Biochemist: Which surface of the target does this nanobody cover?

Structural biologist: A largely hydrophobic patch of helices and adjoining loops, edged with acidic residues, on a Nitrososphaera response regulator with CheY-like receiver, AAA-type ATPase and DNA-binding domains. The structures and binding effects here are all inferred by computation, not observed.

Biochemist: The target sequence, possibly a single domain, is: MRILVAEDESNILLMYKIFLEGEGHDVITSRDGIECVEQYELWNQKNLPFDVVMMDYRMPKMDGRDAAKRILAIHPGQTIVMITAYSKELEGLFSGIEEIQVLQKPFELDSLLELLKSVYERKRSQPTSSLT

The starting nanobody is: QVQLVESGGGLVQAGDSLRLACAASGIISSIFSMGWFRQAPGKEREYIARIIVYIDFEYYADSVKGRYTISRDNAKNTAYLQMNSLKPEDTANYYCAAAKLVSFEPKESLFNYWGQGTQVTVSS

Numbering runs sequentially along each chain, with no antibody scheme, and all mutations are in the binder. What do S30D and F57E do together?

Structural biologist: They are predicted to be very harmful. S30 in CDR1 originally touches target L109 and hydrogen-bonds to target D110, while F57 in CDR2 rests against target N11. The mutant has no reliable pose. Repulsion from the acidic edge is plausible, but neither mutation can be singled out.

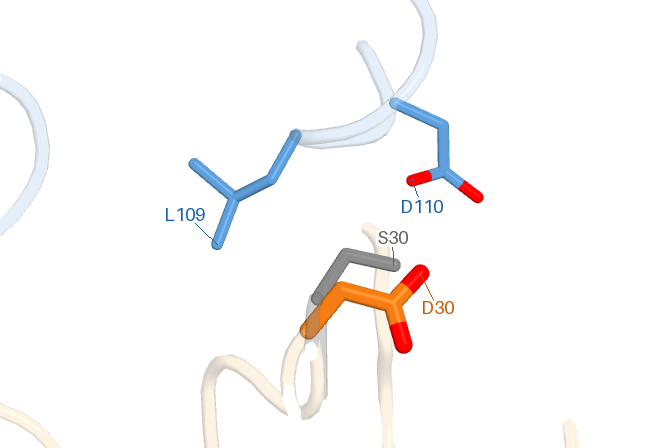
S30D beside target L109 and D110, with the old side chain gray, the new one orange and target residues blue. The close-ups each come from a single predicted structure, whose polar contacts are dashed; the description keeps to bonds found in a majority of the models.

Biochemist: What about L101I with F104L, in CDR3?

Structural biologist: This pair is predicted to be very helpful and becomes the baseline. L101 touches target P106, F107 and E108, whereas isoleucine keeps only E108. L104 retains the phenylalanine's contacts with target N11 and I12 and adds E9, and binder V102 gains target M15. The loop may fit better, though the credit cannot be divided.

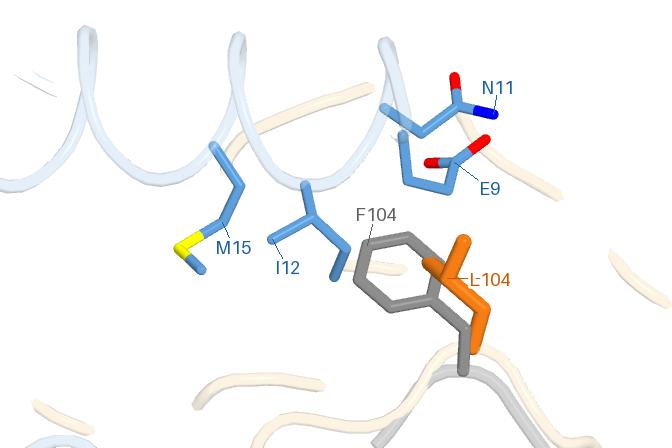
F104L with target E9, N11, I12 and M15.

Biochemist: And S30D with F32D, in CDR1?

Structural biologist: Strongly harmful, by prediction. In the baseline, S30 bonds to target D110 and F32 lies against target M15 and L109; the mutant cannot be placed confidently. One carboxylate would face an acid and the other a greasy surface, both probably unfavorable.

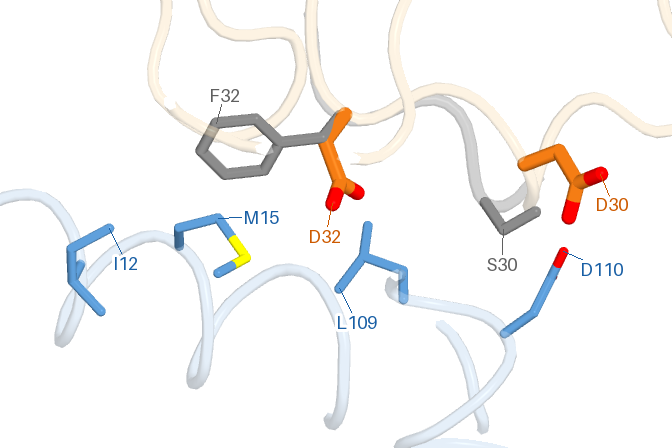
F32D and S30D laid onto the earlier design's pose, with target I12, M15, L109 and D110.

Biochemist: How does S29K with I101Q fare?

Structural biologist: It is predicted to be harmful. Position 29 only grazes the target with either side chain. Position 101 trades target E108 for P106, and binder L104 loses target N11. These shifts don't reveal which mutation is responsible.

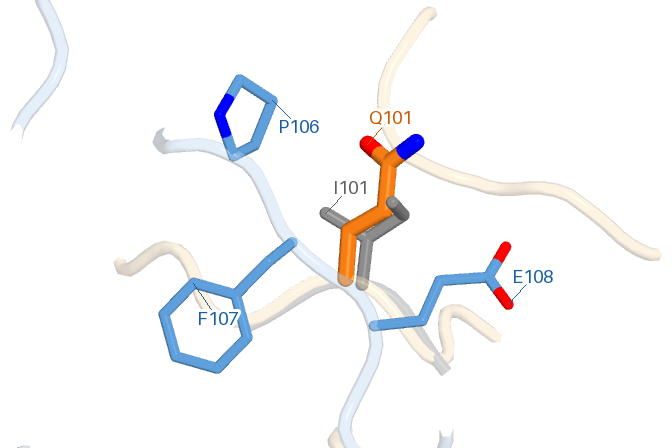
I101Q with target P106, F107 and E108.

Biochemist: What does F32H do alone?

Structural biologist: The prediction is that it is very harmful. Histidine touches target M15 and L109 just as phenylalanine does, so the contacts don't explain it. Presumably a smaller, more polar ring suits those nonpolar partners poorly.

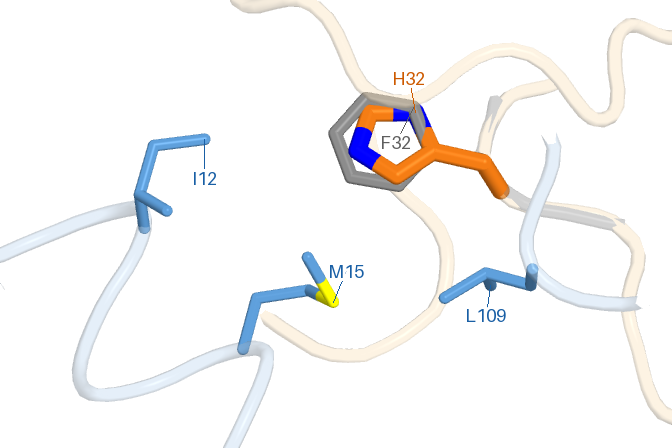
F32H with target I12, M15 and L109.

Biochemist: And I101G?

Structural biologist: That is predicted to be severely harmful. Isoleucine rests on target E108, while glycine merely brushes target F107 and E108. Glycine also frees the backbone, which could unsettle binder K100 and V102, whose main chains hydrogen-bond to the target's.

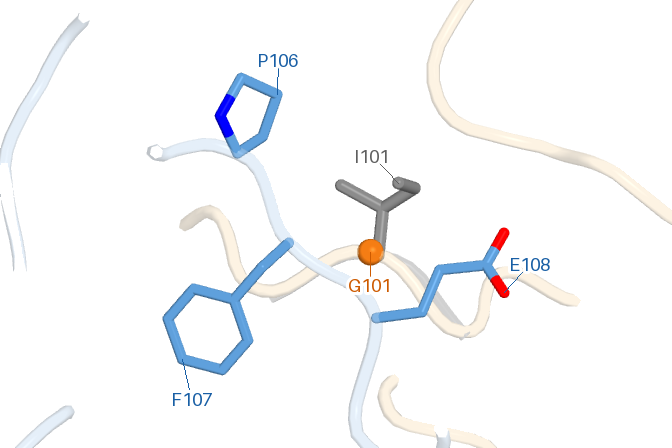
I101G with target P106, F107 and E108.

Biochemist: What happens with L104S?

Structural biologist: A large harmful effect is predicted. Serine hydrogen-bonds to target E9 but gives up leucine's packing against target E9, N11 and I12. The polar bond apparently cannot repay the lost hydrophobic cover.

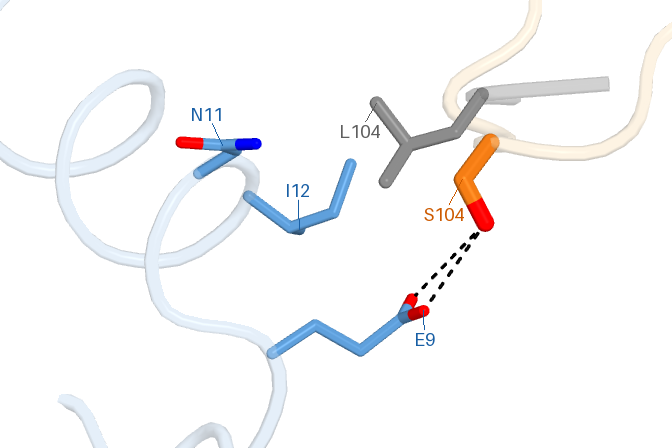
L104S with target E9, N11 and I12.

Biochemist: How about Y54G, in CDR2?

Structural biologist: It is predicted to be highly harmful. Tyrosine spreads across target M15, I18 and F19, whereas glycine scarcely reaches I18, and several CDR3 contacts disappear too. Removing the ring probably leaves this hydrophobic helix face uncovered.

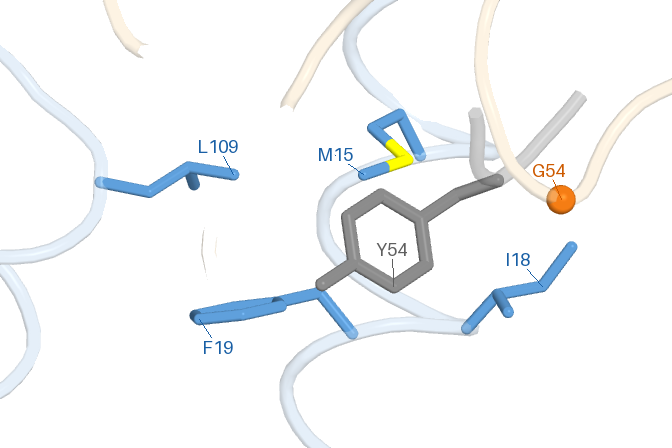
Y54G with target M15, I18, F19 and L109.

Biochemist: And I31Y combined with Y54W?

Structural biologist: Together they are predicted to be very harmful. I31 hardly meets the target, while tyrosine reaches target F19 and L109. Tryptophan keeps target M15 and I18 but exchanges F19 for L109. Meanwhile, binder S30 loses its bond to target D110, and binder F32 loses target M15. The added bulk may displace useful neighbors.

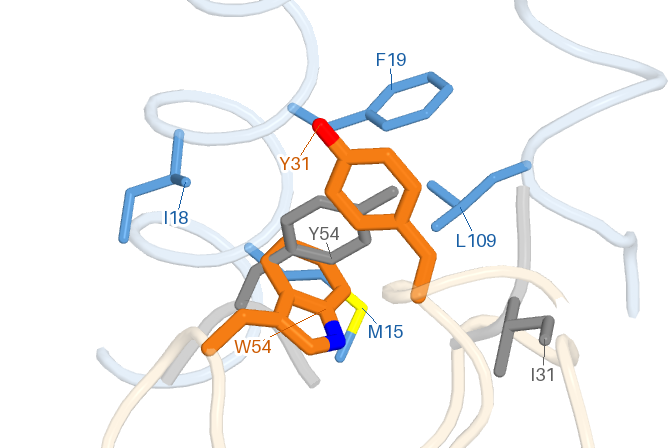
Y54W and I31Y with target M15, I18, F19 and L109.

Biochemist: What of Y54I with I101H?

Structural biologist: This combination is predicted to be harmful. I54 keeps the tyrosine's partners, and position 101 moves from target E108 to P106. Target L109 loses its contacts with binder S30 and F32 and its backbone bond to binder K100. That may be the cost, though either mutation could cause it.

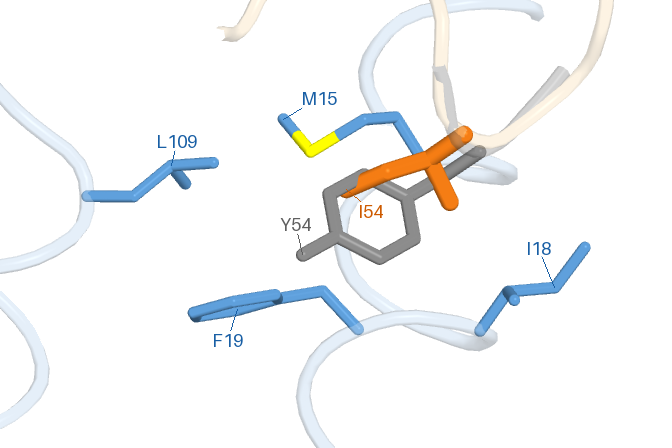
Y54I with target M15, I18, F19 and L109.

Biochemist: How does F57K turn out?

Structural biologist: It is predicted to be helpful, and joins the baseline. Lysine touches target N11 as phenylalanine does. Binder Y59 gains a hydrogen bond to that asparagine, and binder I52 and F32 gain target M15 and I12 respectively, although some other contacts go. A flexible, positive side chain may better suit this polar spot near the acidic edge, but no salt bridge appears.

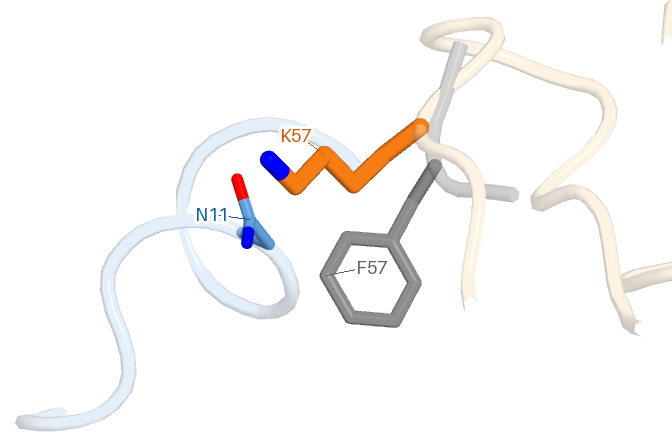
F57K with target N11.

Biochemist: And I101S on that baseline?

Structural biologist: Harmful, the prediction says. Both side chains only skim target P106, F107 and E108, so direct contacts explain little. Binder K100 gains a salt bridge to target E108, but binder N112 loses its bond there and binder F32 loses target L109. Isoleucine may matter by shaping the loop.

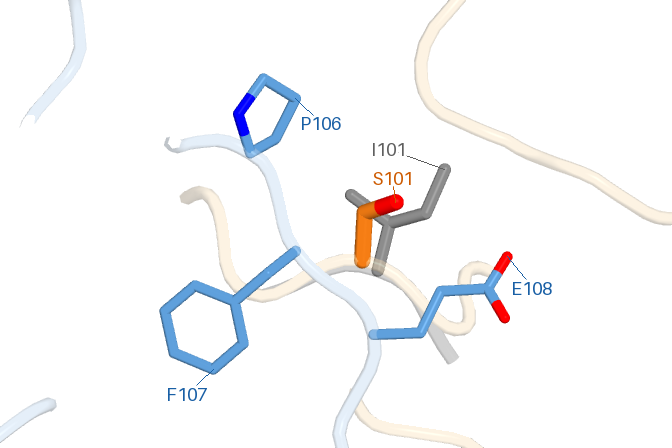
I101S with target P106, F107 and E108.

Biochemist: What does K100R change?

Structural biologist: It is predicted to be harmless but no real gain, so lysine stays. Either residue lies against target E108, makes a backbone bond with target L109 and forms a salt bridge with target D110, as suits two long, positive side chains.

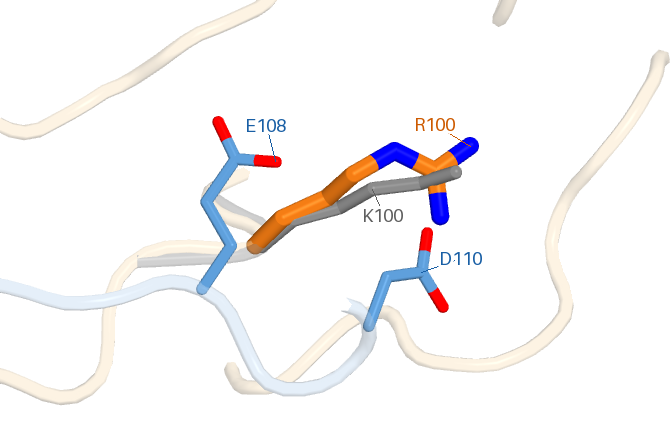
K100R with target E108 and D110.

Biochemist: What about S30H?

Structural biologist: This mutation is predicted to be helpful and is carried forward. Histidine preserves serine's hydrogen bond to target D110, adds one to target E23, and settles against target F19 and L113. Its ring seems to suit a boundary where acidic and hydrophobic residues meet.

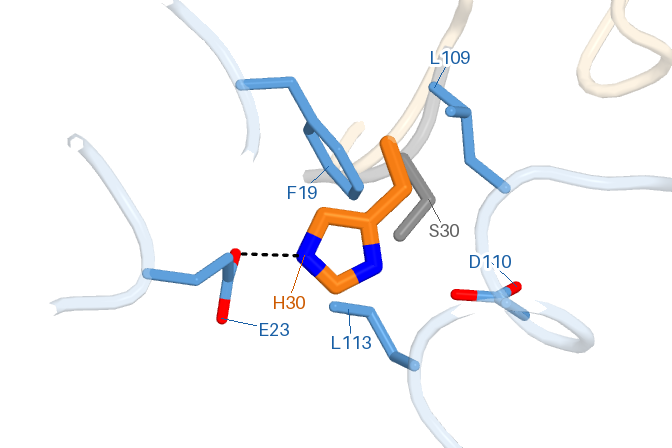
S30H with target F19, E23, L109, D110 and L113.

Biochemist: And K100R together with I101G?

Structural biologist: The pair is predicted to be harmful. Glycine loses the contact isoleucine now makes with target P106, and position 100 loses its backbone bond to target L109 and its salt bridge to target D110. Given how each mutation behaves alone on earlier baselines, glycine is the likelier cause.

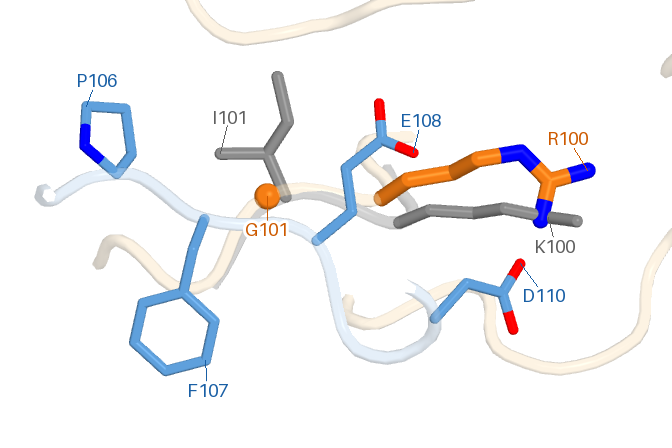
K100R and I101G with target P106, F107, E108 and D110.

Biochemist: How does L104G do?

Structural biologist: It is predicted to be very harmful. Leucine covers target I12, which glycine hardly reaches, and binder F32 and L110 lose target L109 and P106 respectively. As with serine, the missing hydrophobic bulk is the probable reason.

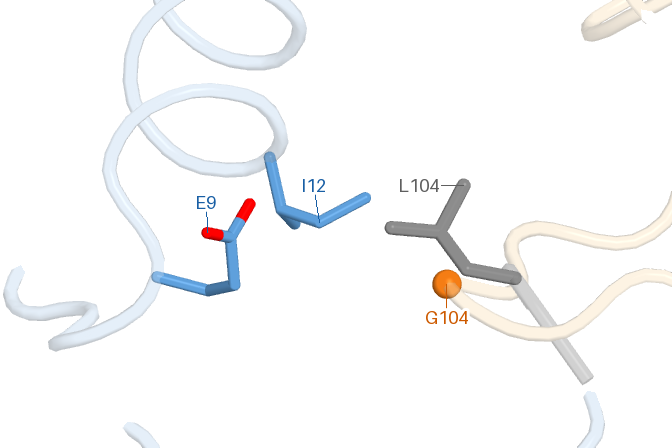
L104G with target E9 and I12.

Biochemist: And I28T, in CDR1?

Structural biologist: It is predicted to be harmless, essentially neutral, and the baseline stands. Neither side chain makes a lasting contact with the target, which may be why the polarity change matters little.

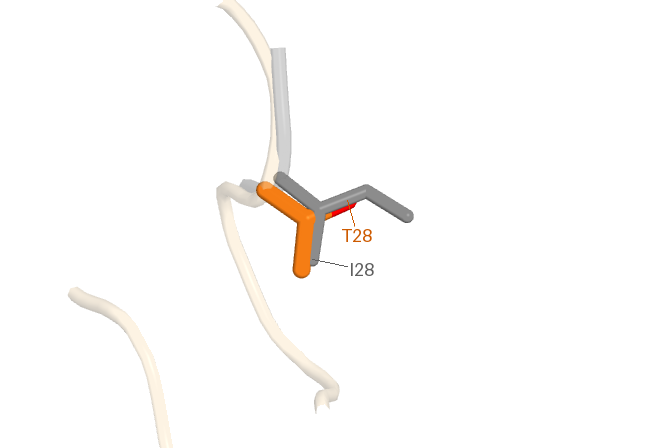
I28T, with no target residue near enough to draw.

Biochemist: Which design is best overall?

Structural biologist: The one carrying S30H, F57K, L101I and F104L. It is predicted to be far better than the start, with a confidently modelled interface. Its sequence is: QVQLVESGGGLVQAGDSLRLACAASGIISHIFSMGWFRQAPGKEREYIARIIVYIDKEYYADSVKGRYTISRDNAKNTAYLQMNSLKPEDTANYYCAAAKIVSLEPKESLFNYWGQGTQVTVSS

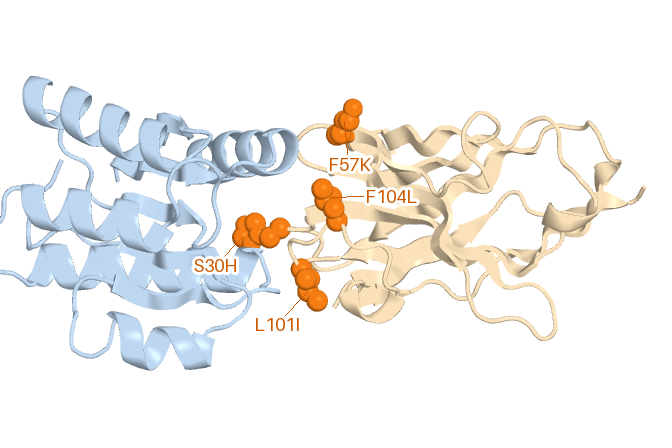
The final complex, with the target pale blue, the binder pale orange and side chains that differ from the start as orange spheres.

Biochemist: So what does this target want from a binder?

Structural biologist: The predictions favor hydrophobic cover over target I12, M15, I18, F19 and L109, supplied by binder F32, Y54 and L104, with I55 and V102 alongside. In CDR3, they favor backbone bonds from binder positions 100 and 102, lysine or arginine at 100 facing target D110, and isoleucine between them. At the edges, they favor histidine at binder 30, bridging target E23 and D110, and lysine at binder 57, beside target N11.

They disfavor glycine or serine at binder 101 and 104, glycine at 54 and histidine at 32. Acidic residues at 30, 32 and 57, and extra bulk at 31 and 54, also look best avoided, although that evidence comes only from paired mutations.